Side-chain substitutions in a minibinder against Bcl-2-related protein A1-like

The target is Bcl-2-related protein A1-like from Lepus europaeus.

Target sequence: MSVCEFAYVHMLAQDYLLYILKTPQPGLGLSKTSRVLQNVTFSIQQEVEEALQPYLHNVSVASVETARTIFNQVMEKEFEDGVINWGRIVTIFAFEGVLAKKLLREQAAPDVDTFKPIPYFVAEFITRRMGEWIRQNGGWENGFVKKKFIHNSG

Starting minibinder: ETQRERHARLLRLHQRLLDKVARDPDATVETFIGLIVIAFIAIIVLFALAGAESDNDPEVEQLLRLLERHIDRAAQ

Folding the sequences together gives this model.
Amino acid sequence: MSVCEFAYVHMLAQDYLLYILKTPQPGLGLSKTSRVLQNVTFSIQQEVEEALQPYLHNVSVASVETARTIFNQVMEKEFEDGVINWGRIVTIFAFEGVLAKKLLREQAAPDVDTFKPIPYFVAEFITRRMGEWIRQNGGWENGFVKKKFIHNSG
Amino acid sequence: ETQRERHARLLRLHQRLLDKVARDPDATVETFIGLIVIAFIAIIVLFALAGAESDNDPEVEQLLRLLERHIDRAAQ
């Protein structure tokens, strides 16, 4: 139910965050969904980072609270047209990665606990805005994992 | 005007908005967040264009309308 769905998306967001921060992930192996998400999203994140740099240069992200505010504001505006598909969902994780790296560079004293709220507010947004769509479109294991992405077709 | 030409025109407008805002000493963080939204949507349009085989892809069209809406808001 919705708690299980939140926990699953939280795991995906946490796995991606640890991947981007190059932190060793606990336990053996990632789920197949996390592996697919990381492969698809990493290249998208690099394009997003390069293109957003001139705009993000003018905005400070020195606290996780600021990262949360910017994340929510950008995502609400991105999805205001109500259109959801797997490609647009992937951009959410790409933006998570962009903000996490910016926070890493700009915080005065790095602390591993600083980043813990990020997977929560990412999962909250995804579950709240698109949880129904995800269920209706095969879920992560039968919808997302089986989706052919442009970067994977070449 | 093709979808690719429309995207390029919207990128030029976005660059002019950035130049104007960057020169404005009173520009707020909220103004730059608006420009970040436009840049992000423009990147999503670019990815959708890379996958499109025709100039009338409906997903590209939806994204271009979203991009245009946000540019219009920022220009006001």

All structures and binding effects here come from computed models of the complex, not from measurements.

The first variant carries I36K in the binder's second helix, and it scores far below the starting design. I36 rests against target L52 and Y55, whereas the lysine version cannot be placed reliably on the target. A charged group is probably a poor match for this greasy patch.

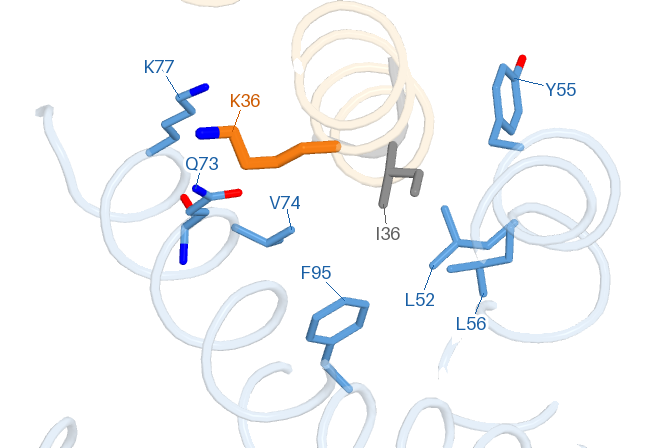
I36K overlaid on the starting pose near target L52, Y55 and V74, with the old side chain gray, the new one orange and target residues blue. These views use one predicted model apiece and draw its polar contacts as dashes; a bond that most other predictions lack is treated as absent in the text.

With E59R, in the third helix, predicted affinity falls sharply. E59 has no consistent target partner at this stage, and the variant has no dependable pose, so the contacts do not explain the loss. One possibility is repulsion between the new arginine and nearby target R88.

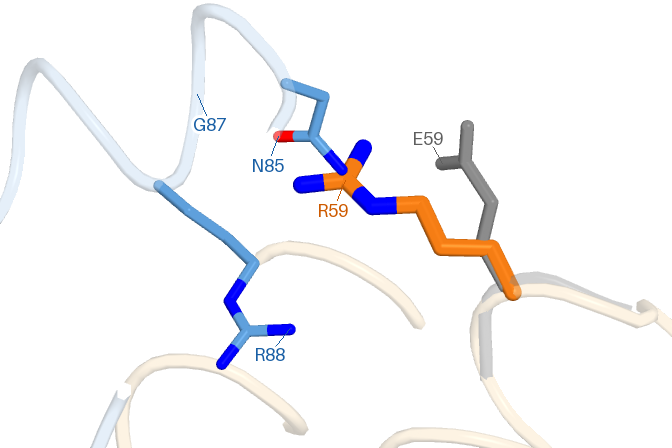
E59R overlaid on the starting pose, with target N85, G87 and R88.

V37M, in the second helix, is disfavored by the calculation. The valine leans on target K77, and with methionine the binding mode becomes uncertain. The site may lack room for a longer side chain. The starting sequence remains the working design.

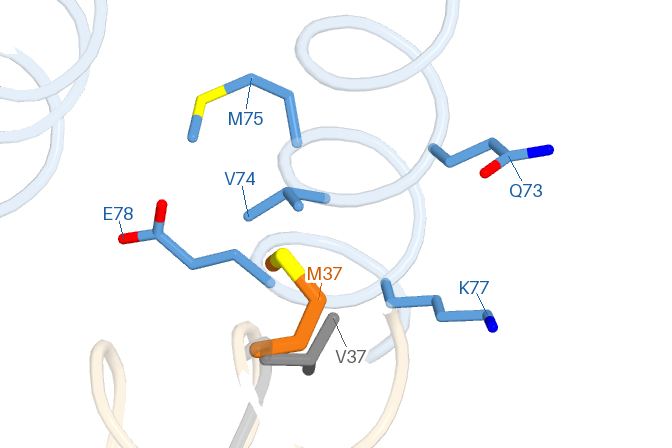
V37M superimposed on the starting pose beside target V74, K77 and E78.

I44D, further along that helix, scores above the working design and is kept. The isoleucine only touches target T91, while aspartate hydrogen-bonds to T91 and forms a salt bridge with target R88. These polar interactions seem to outweigh the like charge of target E78 close by. Elsewhere, binder E59 gains a hydrogen bond to target N85.

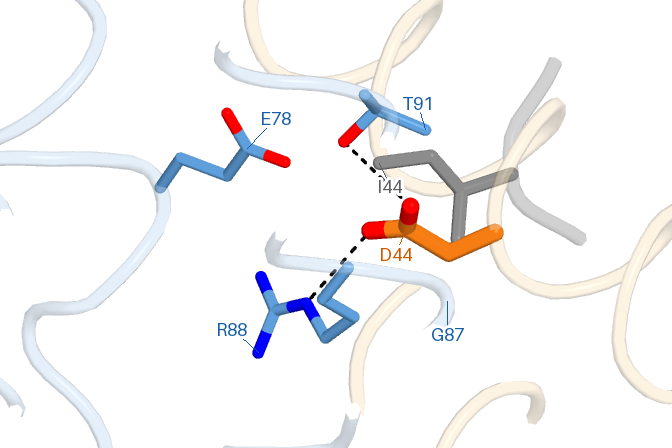
I44D among target E78, G87, R88 and T91.

Next comes F40L, in the middle of the second helix, and predicted affinity rises greatly. Phenylalanine sits among target L52, V74, E78, T91 and F95, and leucine retains all of these except V74. Binder I36 now reaches target F95, and binder H70 hydrogen-bonds to target E80. A smaller hydrophobic side chain plausibly lets the whole binder settle more comfortably. L40 joins D44 in the working design.

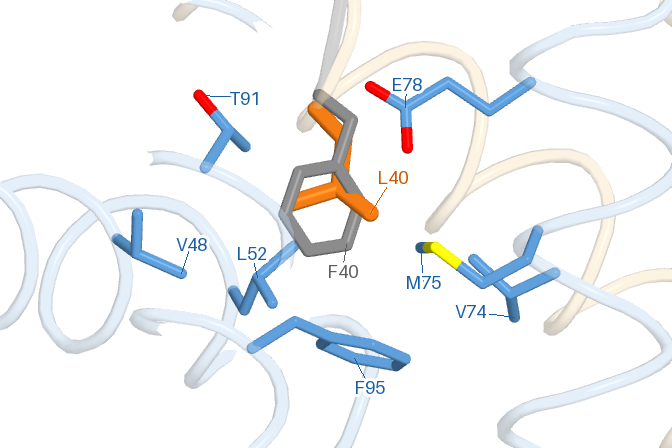
F40L surrounded by target L52, V74, E78, T91 and F95.

At the same position, L40Y scores far below the working design. Leucine's fit against target L52, E78, T91 and F95 gives way to a complex that cannot be modelled with confidence. Tyrosine restores the aromatic bulk and adds a hydroxyl, which is probably costly to bury in this largely nonpolar pocket.

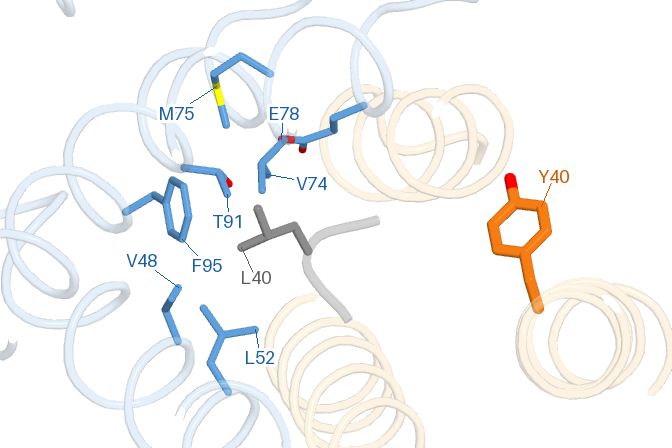
L40Y overlaid on the working design's pose near target L52, E78, T91 and F95.

The calculation strongly disfavors L66R, in the third helix. Leucine lies against target D81, and arginine keeps that contact while adding a salt bridge. However, the hydrogen bond from binder H70 to target E80 disappears, as does the contact of binder A39 with target Y55. Surface salt bridges often contribute little, and this one may not repay the disturbance around it.

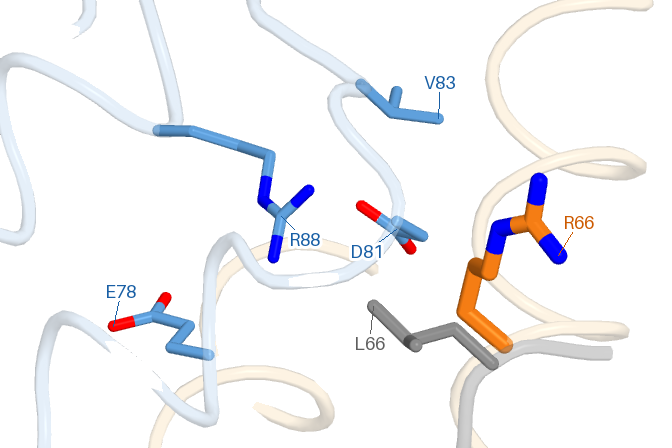
L66R beside target E78, D81, V83 and R88.

Combining L46M, F47R and L66F makes predicted affinity fall steeply. Beforehand, binder L46 grazes target E47, binder F47 meets target I44, and binder L66 meets target D81. Afterwards there is no trustworthy pose to inspect. Putting arginine against an isoleucine is a reasonable suspect, but the substitutions cannot be judged separately.

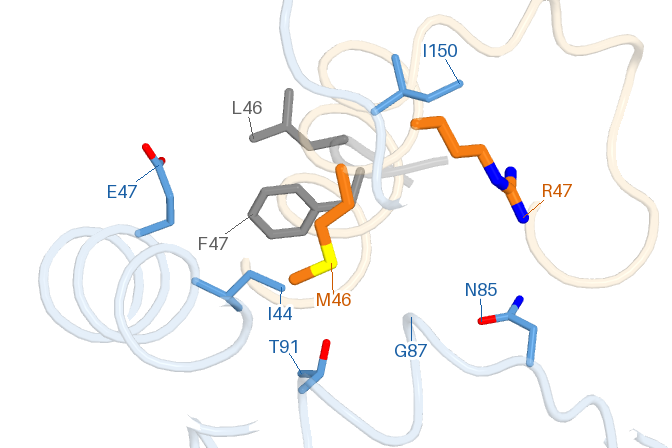
F47R and L46M overlaid on the working design's pose, with target I44, E47 and G87.

A variant with L40F, F47M and Q62E scores far below the working design. F40 adds target V48 and V74 to leucine's contacts, M47 keeps target I44 and adds F149, and E62 sits more firmly on target V83. Yet the hydrogen bonds from binder D44 to target T91 and from binder H70 to target E80 are lost. The earlier isolated comparison at position 40 points toward phenylalanine, though the other substitutions may contribute.

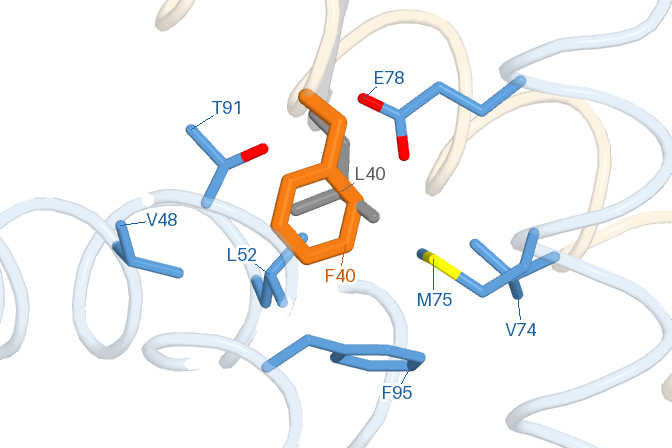
L40F among target V48, L52, V74 and F95.

F47I, late in the second helix, is favored and carried forward. Like phenylalanine, the isoleucine contacts target I44, but it also reaches target G87 and F149. Nearby, binder I43 picks up target E47, and binder L40 trades target L52 for V48. A compact branched side chain may nest better here than a flat ring.

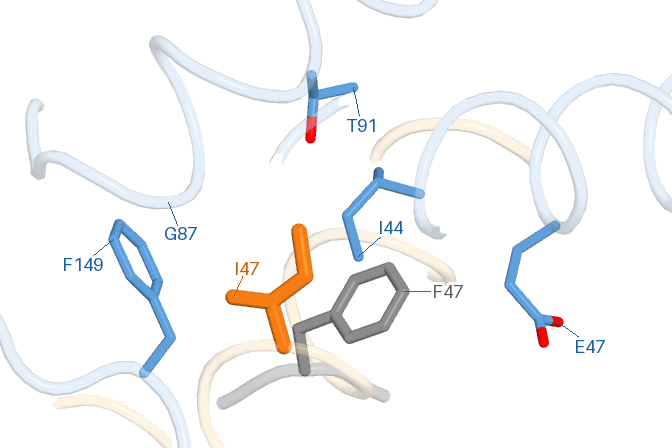
F47I with target I44, G87 and F149.

Predicted affinity drops a long way when V37R, I43W and E59L are made together. R37 keeps valine's contacts with target V74, K77 and E78 and hydrogen-bonds to the backbone of target Q73, while W43 stays on target E47 and V48. L59 cannot make glutamate's hydrogen bond to target N85. The binder also shifts, and its I36 leaves target L52. Added bulk, the missing hydrogen bond or both could be responsible.

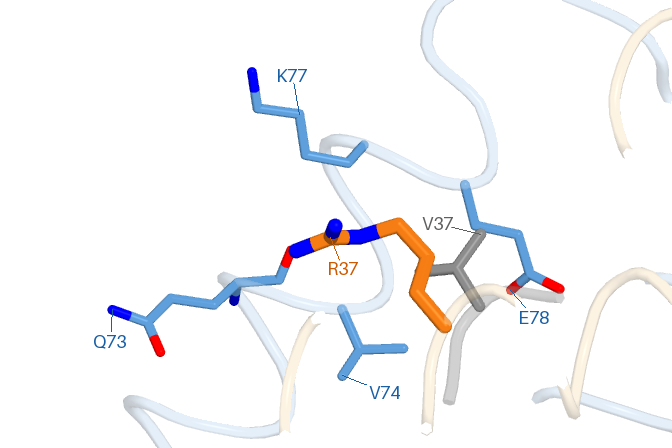
V37R next to target Q73, V74, K77 and E78.

The combination of L18G, E53I and L66I scores above the working design and replaces it. In the first helix, G18 gives up most of leucine's contact with target Y55, and in the loop, I53 loses glutamate's contact with target H151. I66 holds target D81 and adds V83. Elsewhere, binder E30 forms a salt bridge with target K77, and binder V29 meets target V59. The gain cannot be assigned to any one substitution.

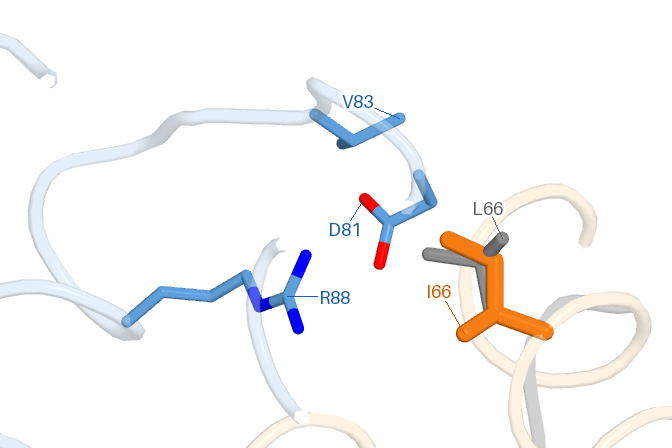
L66I near target D81, V83 and R88.

I66M leaves predicted affinity about where it was. Methionine retains target D81 and V83 and extends to R88, while binder R69 and H70 gain polar contacts with target D81. These additions bring no clear benefit, suggesting that either nonpolar side chain serves. I66 stays.

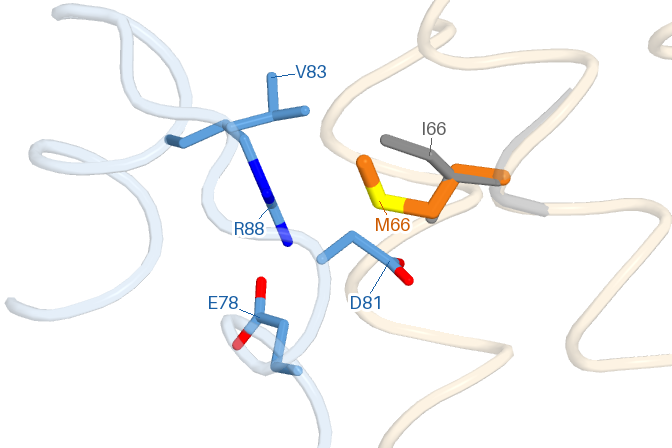
I66M alongside target D81, V83 and R88.

In the first helix, H14F scores about level with the working design and is not adopted. Both rings lie against target Y55, so histidine's polar atoms appear to matter little in this setting. Binder I33 loses its contact with target V74 without evident cost.

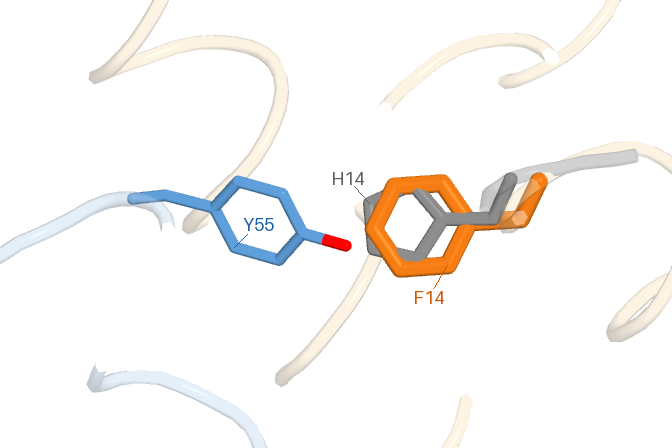
H14F next to target Y55.

The calculation is essentially indifferent to I43Y. Binder I43 contacts target E47, V48 and A51. Tyrosine exchanges A51 for target I44 and adds a hydrogen bond to target E47. This spot seems able to accommodate a ring without rewarding it, and the working design keeps isoleucine.

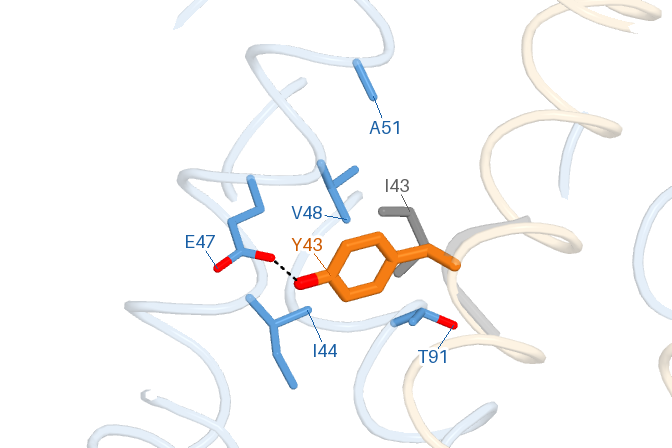
I43Y with target I44, E47, V48 and A51.

Together, F32Y, G51A and I53E make no appreciable difference to predicted affinity and are not retained. Y32 touches target Y55 and N58 just as phenylalanine does. Binder A51 meets target F149, where glycine only brushed I150, and E53 regains target H151. These peripheral sites look tolerant, although opposing effects could be cancelling.

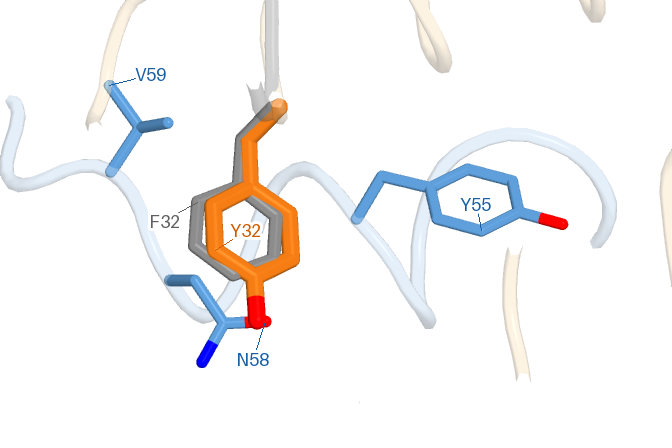
F32Y beside target Y55, N58 and V59.

D44N scores on a par with the working design, so aspartate stays. Asparagine gives up the salt bridge to target R88, but it removes the like-charge pairing with target E78 and hydrogen-bonds to E78, R88 and T91. This suggests that aspartate's advantage over isoleucine comes from satisfying a polar site, with a negative charge being optional.

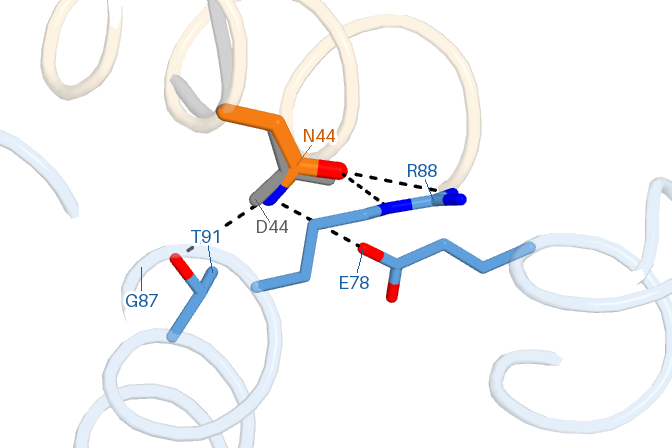
D44N among target E78, R88 and T91.

The best design of the series carries L18G, F40L, I44D, F47I, E53I and L66I. It scores far above the start, and its interface is predicted with confidence.

Final sequence: ETQRERHARLLRLHQRLGDKVARDPDATVETFIGLIVIALIAIDVLIALAGAISDNDPEVEQLLRILERHIDRAAQ

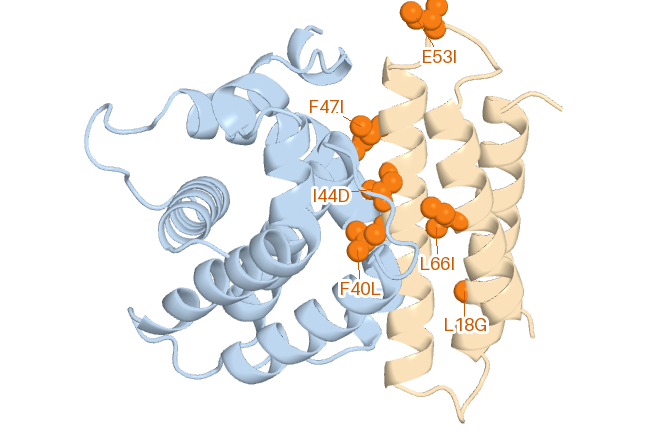
The whole final complex, with the target pale blue, the binder pale orange and side chains that differ from the start as orange spheres.

Against this target, the predictions favor a mostly aliphatic face on the binder's second helix, interrupted by a polar side chain. Binder I36 covers the patch around target L52, Y55 and F95, with a small valine beside it at 37. Leucine at 40 gives the largest modelled gain, and isoleucine is preferred to phenylalanine at 47. Position 44 calls for a hydrogen-bonding residue, aspartate or asparagine, facing target R88 and T91. On the third helix, the models favor keeping glutamate at 59 near target N85, and isoleucine or methionine at 66 against target D81 and V83. Binder positions 14 and 43 allow some latitude.

The calculations argue against lysine at 36, methionine at 37, aromatic rings at 40 and arginine at 59 or 66. They also give little reason to pursue an extra salt bridge or hydrogen bond for its own sake, since variants that gain one can score the same or much lower.